The starting design is an 86-residue minibinder that lays its second and third helices against the flagellar basal-body rod protein FlgB from Parvularcula.

Target sequence: MLPNPSLLGLASAMARHAGHVHAVTADNVARADMRGAKAKEAARFGDALRGEPLQAKESRNPISLDSQLVRMAQNAGRHDAAITVWTKTLDLMRLAAGSPR

Starting design: DIDELVKEFEEAIDNLTEPEQIISILELFSKSFGEASPELGEDLFKLLAVAVKELTGASGREEAIKILKETAKEKKRIIEEYRRRQ

The interface is largely hydrophobic. The binder's Phe45 sits among the target's Leu10, Ala11, Met14, Ala81, Ala82 and Val85, while other binder side chains cover the target's Leu7 and Leu92. All structures and changes in binding here come from computation, not measurement.

Each mutant is built on the working design, the best so far, and compared with it. Mutated residues always belong to the binder, and the residues they touch to the target.

## Mutant 1

Problem: What happens with aspartate in place of Glu20, valine in place of both Ile23 and Leu26, and leucine in place of Ala49? Glu20 grazes Ala96, Ile23 contacts Leu7, Leu92 and Met93, Leu26 meets Leu7, and Ala49 meets Ala81.

Solution: Predicted affinity is much lower, and no reliable complex emerges. The valines may leave gaps, or the leucine may crowd Ala81.

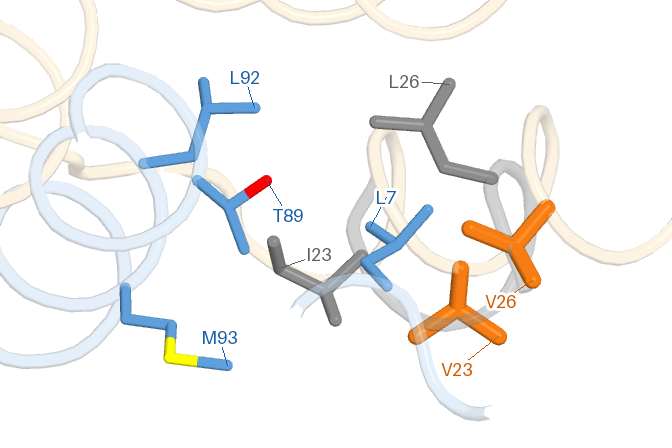
Valines at 23 and 26, overlaid on the earlier pose near Leu7 and Leu92, with old side chains gray, new ones orange and target residues blue. Each close-up shows one of several predicted models, with close polar atoms joined by dashes; the text follows the consensus of the predictions, so the two can differ.

## Mutant 2

Problem: Pro38, in the third helix, only brushes Arg44. What does aspartate in place of Pro38 do?

Solution: It is predicted to be helpful, and joins the working design. Asp38 rests against Arg44 and hydrogen-bonds to the backbone of the target's Phe45. A carboxylate probably suits this positively charged loop.

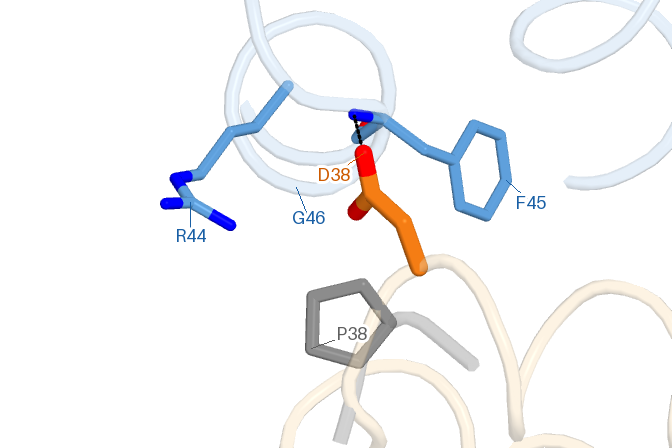
Aspartate at 38 with the target's Arg44, Phe45 and Gly46.

## Mutant 3

Problem: Glu27 lies against Ser6 and Leu7, and Leu48 against Leu7. How does isoleucine in place of both fare?

Solution: The pair is predicted to be very harmful, leaving the pose uncertain. Isoleucine offers no side-chain hydrogen bond, and its early branch may fit poorly around Leu7.

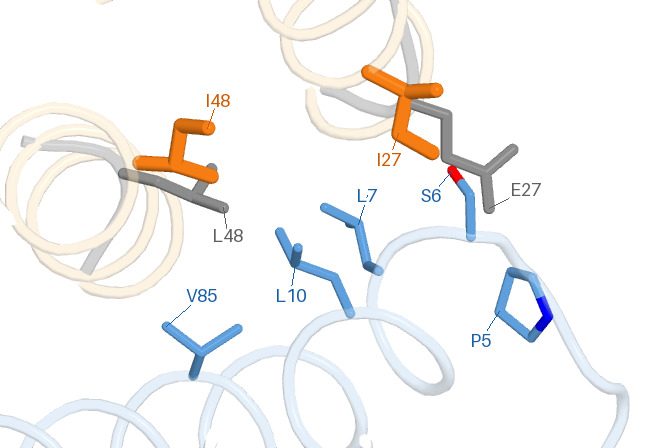
Isoleucines at 27 and 48, overlaid on the earlier pose near Ser6 and Leu7.

## Mutant 4

Problem: What about aspartate in place of Glu27, the neighbor of Ser6 and Leu7?

Solution: This is predicted to be harmless but no real gain, so Glu27 stays. Asp27 hydrogen-bonds to the Leu7 backbone, perhaps offsetting its lost packing. The binder's Ile23 also leaves Leu7, and its Lys53 leaves Lys88.

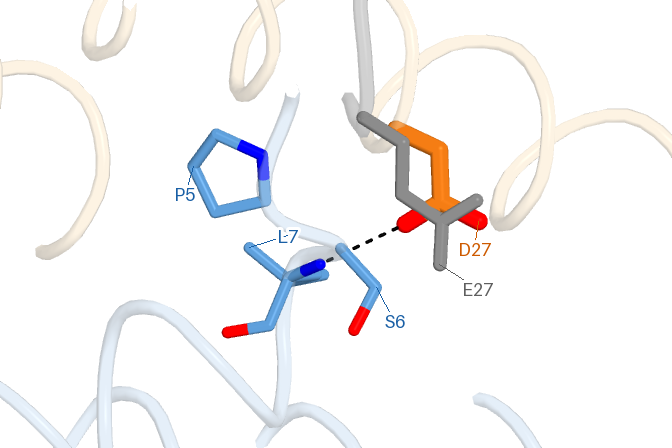
Aspartate at 27 with Pro5, Ser6 and Leu7.

## Mutant 5

Problem: Phe33 touches Leu10, Glu42 touches Arg78, Val52 touches Lys88 and Leu92, and Leu55 touches Leu92. What follows from isoleucine in place of Phe33, aspartate in place of Glu42, leucine in place of Val52 and alanine in place of Leu55?

Solution: Predicted affinity is lower. Asp42 forms a salt bridge with Arg78, and Leu52 trades Leu92 for Val85. The binder's Pro19 and Ile22 gain contacts, but its Ile23 loses Leu7 and Leu92, and its Glu27 loses Leu7. Poorer coverage of those leucines may be the cost.

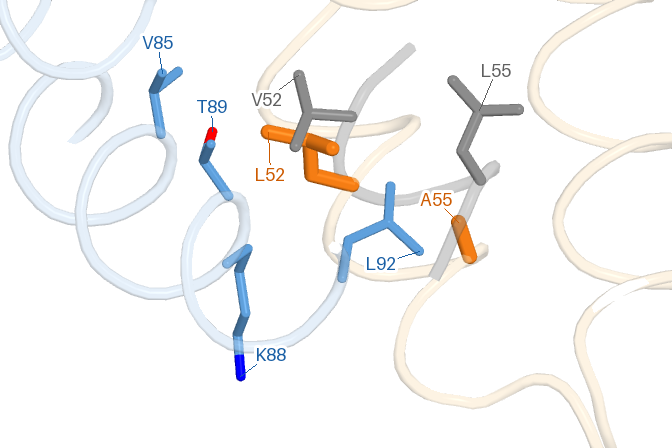
Leucine at 52 and alanine at 55 with Val85, Lys88 and Leu92.

## Mutant 6

Problem: Asp3 and Ala12 have no lasting target contact, Asp38 engages the Arg44 loop, and Leu48 meets Leu7. What comes of glutamate in place of Asp3, serine in place of Ala12, proline in place of Asp38 and tyrosine in place of Leu48?

Solution: Predicted affinity is far lower, with no dependable pose. Proline undoes the earlier gain, and tyrosine may be too bulky beside Leu7.

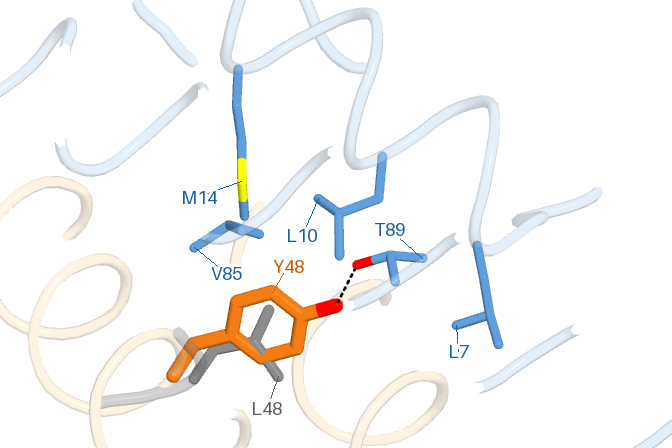
Tyrosine at 48 with Leu7, Leu10, Met14 and Val85.

## Mutant 7

Problem: Ser30 skims Leu7 and Leu10, and Lys53 lies along Lys88. How do alanine in place of Ser30 and leucine in place of Lys53 fare?

Solution: They are predicted to be very harmful, and the binder finds no settled position. These modest contacts do not explain so large a loss.

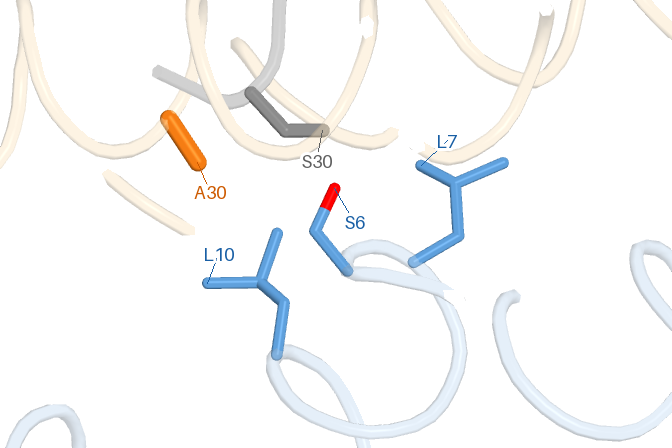
Alanine at 30, overlaid on the earlier pose near Ser6, Leu7 and Leu10.

## Mutant 8

Problem: Glu20 grazes Ala96, and Gly41 has no regular partner. What do lysine in place of Glu20 and alanine in place of Gly41 do?

Solution: Predicted affinity is higher, and both are carried forward. Lys20 rests on Ala96, and Ala41 on the target's Phe45. The binder's Ser30 gains a hydrogen bond to the Pro5 backbone and its Val52 reaches Val85, though its Ile23 leaves Leu7. Alanine may also steady the helix, but neither mutation is tested alone.

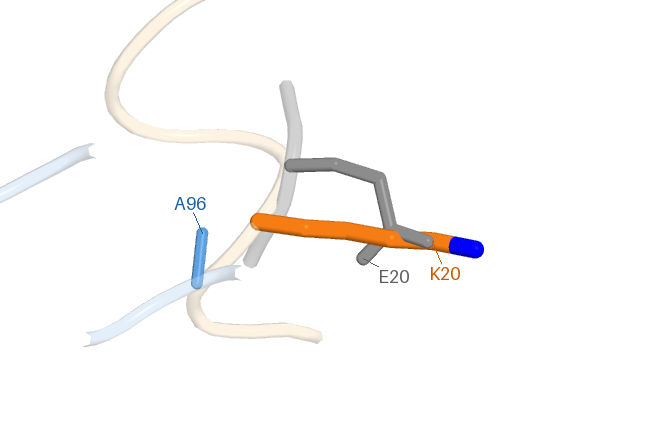
Lysine at 20 with Ala96.

## Mutant 9

Problem: Lys20 touches Ala96, Ile23 covers Leu92 and Met93, Ser30 hydrogen-bonds to Pro5, and Lys53 brushes Thr84 and Lys88. What happens with tryptophan in place of Lys20, proline in place of Ile23, asparagine in place of Ser30 and glutamate in place of Lys53?

Solution: The set is predicted to be very harmful. Trp20 keeps Ala96 and Glu53 settles against Thr84 and Lys88, but Asn30 loses the hydrogen bond and Pro23 merely grazes Leu7. The binder's Leu48 and Val52 lose Val85. Proline plausibly distorts the second helix.

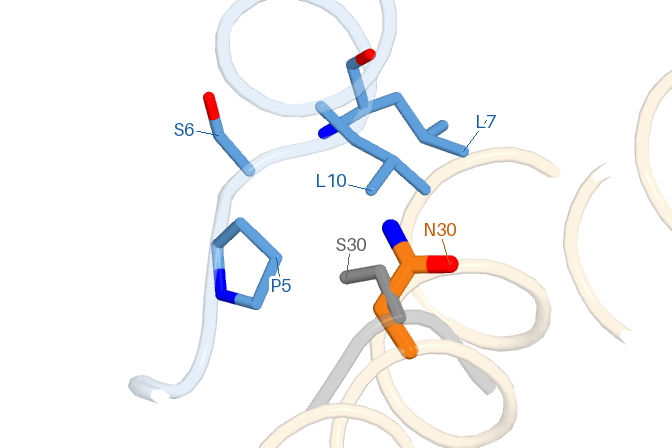
Asparagine at 30 with Pro5, Ser6, Leu7 and Leu10.

## Mutant 10

Problem: Leu26 meets Leu7, Ala49 meets Ala81, and Leu55 and Thr56 share Leu92, with Thr56 also on Lys88. What about lysine in place of both Leu26 and Leu55, leucine in place of Ala49 and isoleucine in place of Thr56?

Solution: Predicted affinity is much lower, without a convincing complex. Burying charges against the target's leucines is probably costly, and Leu49 may again crowd Ala81.

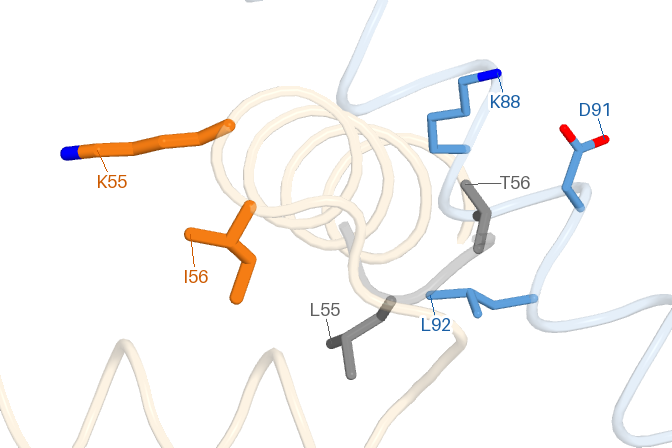
Lysine at 55 and isoleucine at 56, overlaid on the earlier pose near Lys88 and Leu92.

## Mutant 11

Problem: Ala41 touches the target's Phe45, and Leu55 touches Leu92. How do isoleucine in place of Ala41 and methionine in place of Leu55 fare?

Solution: They are predicted to be strongly harmful, and placement becomes unreliable. Position 41 may lack room for a branched side chain, though methionine could contribute.

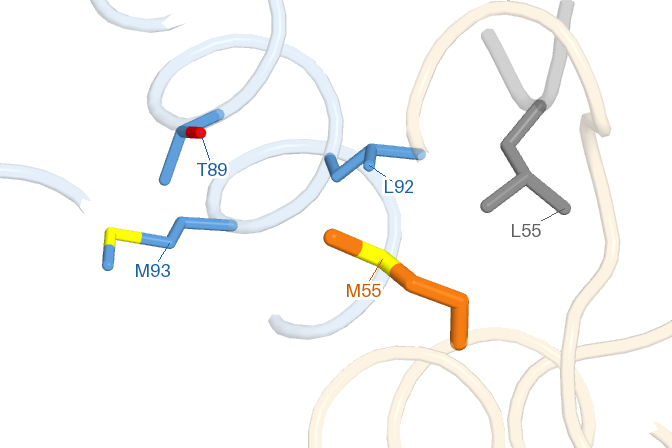
Methionine at 55, overlaid on the earlier pose near Leu92 and Met93.

## Mutant 12

Problem: Lys20 touches Ala96 and Ser30 hydrogen-bonds to Pro5, while Lys46 and Ser59 lack stable contacts. What follows from glutamate in place of Lys20, alanine in place of Ser30, methionine in place of Lys46 and lysine in place of Ser59?

Solution: Predicted affinity is higher, making this the working design. Glu20 keeps Ala96, Ala30 gives up the hydrogen bond, and Lys59 stays free. Met46 reaches Ala81, possibly extending the hydrophobic patch. Since Ala30 is tolerated here, Leu53 becomes the likelier culprit in mutant 7.

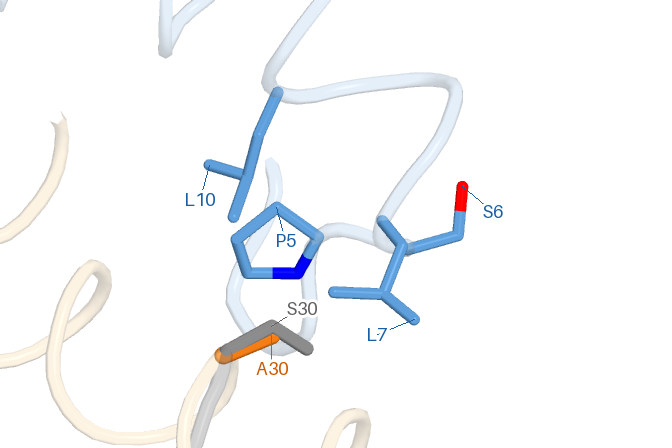
Alanine at 30 with Pro5, Ser6, Leu7 and Leu10.

## Mutant 13

Problem: The binder's Phe45 fills the pocket around Leu10, Met14 and Val85. What does arginine in place of Phe45 do?

Solution: Predicted affinity is far lower, and no trustworthy pose remains. This nonpolar pocket likely cannot accommodate a charge.

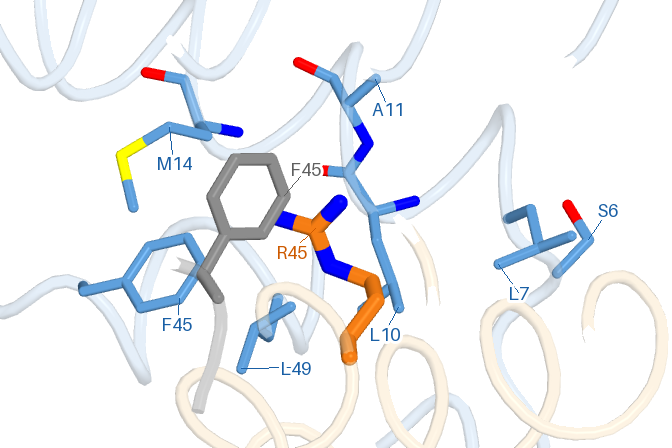
Arginine at 45, overlaid on the earlier pose near Leu10, Ala11 and Met14.

## Mutant 14

Problem: Glu20 touches Ala96, Glu27 hydrogen-bonds to the Leu7 backbone, Asp38 forms a salt bridge with Arg44, and Lys53 touches Thr84. What comes of aspartate in place of both Glu20 and Glu27, serine in place of Asp38 and glutamate in place of Lys53?

Solution: The combination is predicted to be very harmful, with no clear pose. Asp27 alone was tolerated earlier, so suspicion falls on the others, including the loss of the charge at 38.

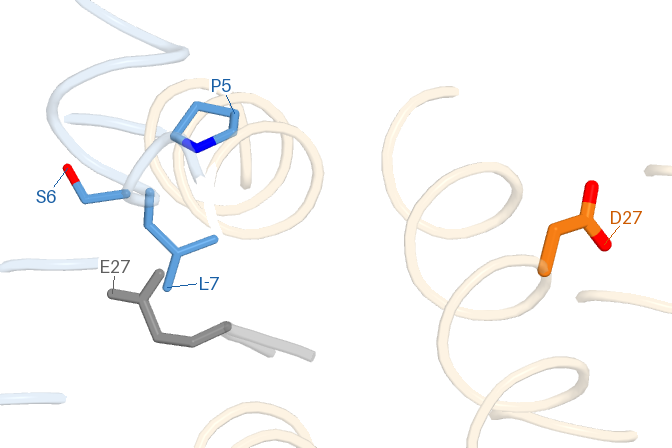
Aspartate at 27, overlaid on the earlier pose near Ser6 and Leu7.

## Mutant 15

Problem: Phe33 meets Leu10, Glu42 pairs with Arg78, the binder's Phe45 fills its pocket, and Lys53 meets Thr84. What about valine in place of Phe33, leucine in place of Glu42, and asparagine in place of both Phe45 and Lys53?

Solution: Predicted affinity is much lower, and the complex is ill defined. Removing two aromatic rings and a salt bridge probably strips away too much.

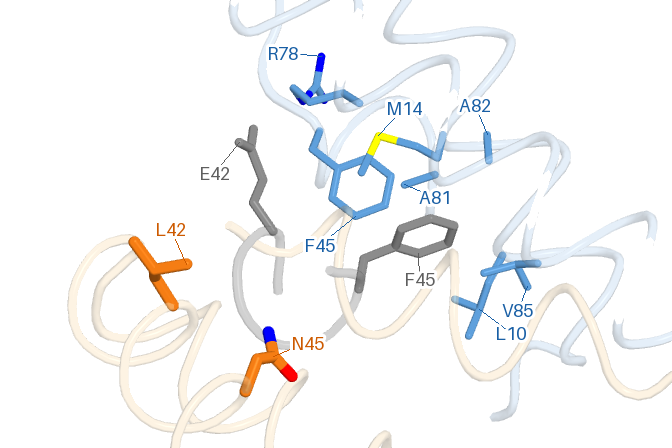
Leucine at 42 and asparagine at 45, overlaid on the earlier pose near Met14, Arg78 and Val85.

## Mutant 16

Problem: How does isoleucine in place of Phe45 fare, in the pocket lined by Leu10, Met14 and Val85?

Solution: It is predicted to be very harmful, yielding no credible pose. Hydrophobicity alone seems insufficient, and the ring's size and flat shape probably matter.

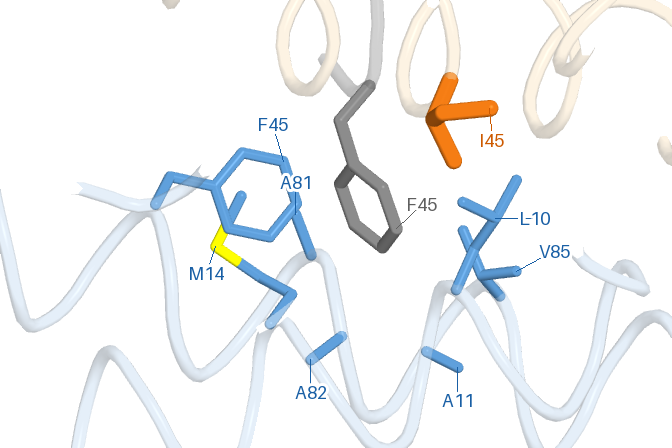
Isoleucine at 45, overlaid on the earlier pose near Leu10, Met14 and Val85.

## Mutant 17

Problem: Glu27 holds Ser6 and Leu7, and Asp38 pairs with Arg44. What happens with aspartate in place of Glu27 and asparagine in place of Asp38?

Solution: Predicted affinity is far lower. The binder shifts, neither new residue keeps a target contact, and the binder's Val52 leaves Thr84. Losing the charge at 38 may matter most, or may make the shorter Asp27 a liability.

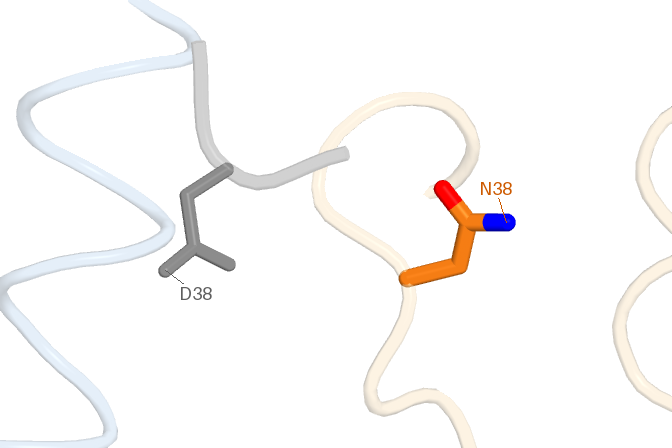
Asparagine at 38, with the old binder overlaid on the new pose and no target residue near enough to draw.

## What the target wants

The best design is mutant 12, with a confidently modelled interface and much higher predicted affinity than the start. It carries Ala30, Asp38, Ala41, Met46 and Lys59.

Final design: DIDELVKEFEEAIDNLTEPEQIISILELFAKSFGEASDELAEDLFMLLAVAVKELTGAKGREEAIKILKETAKEKKRIIEEYRRRQ

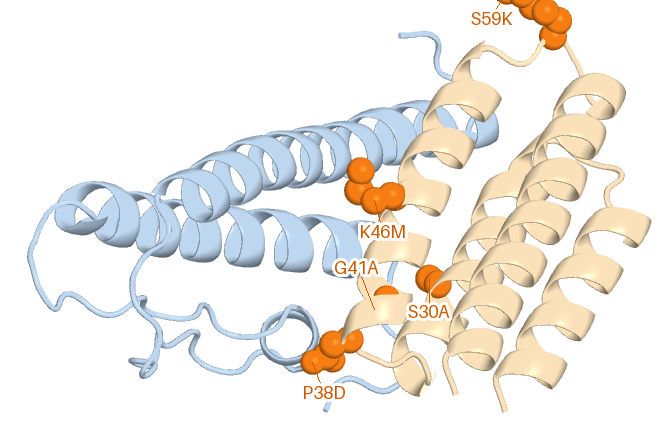
The final complex, target pale blue and binder pale orange, with side chains that differ from the start as orange spheres.

The predictions favor phenylalanine at binder position 45, surrounded by nonpolar side chains: Leu26 and Leu48 on the target's Leu7, Phe33 on its Leu10, Val52 on its Val85, and Ile23 and Leu55 on its Leu92. Small alanines at 41 and 49 and methionine at 46 also appear to fit, though only grouped mutations test these supporting positions.

Around this core, the predictions favor acidic binder residues: Asp38 for the target's Arg44, Glu42 for its Arg78, and Glu27 for its Leu7 backbone. They argue against replacing the binder's Phe45 or removing the charge at 38 and, less certainly, against charges on the hydrophobic face, proline at 23, or extra bulk at 41, 48 and 49.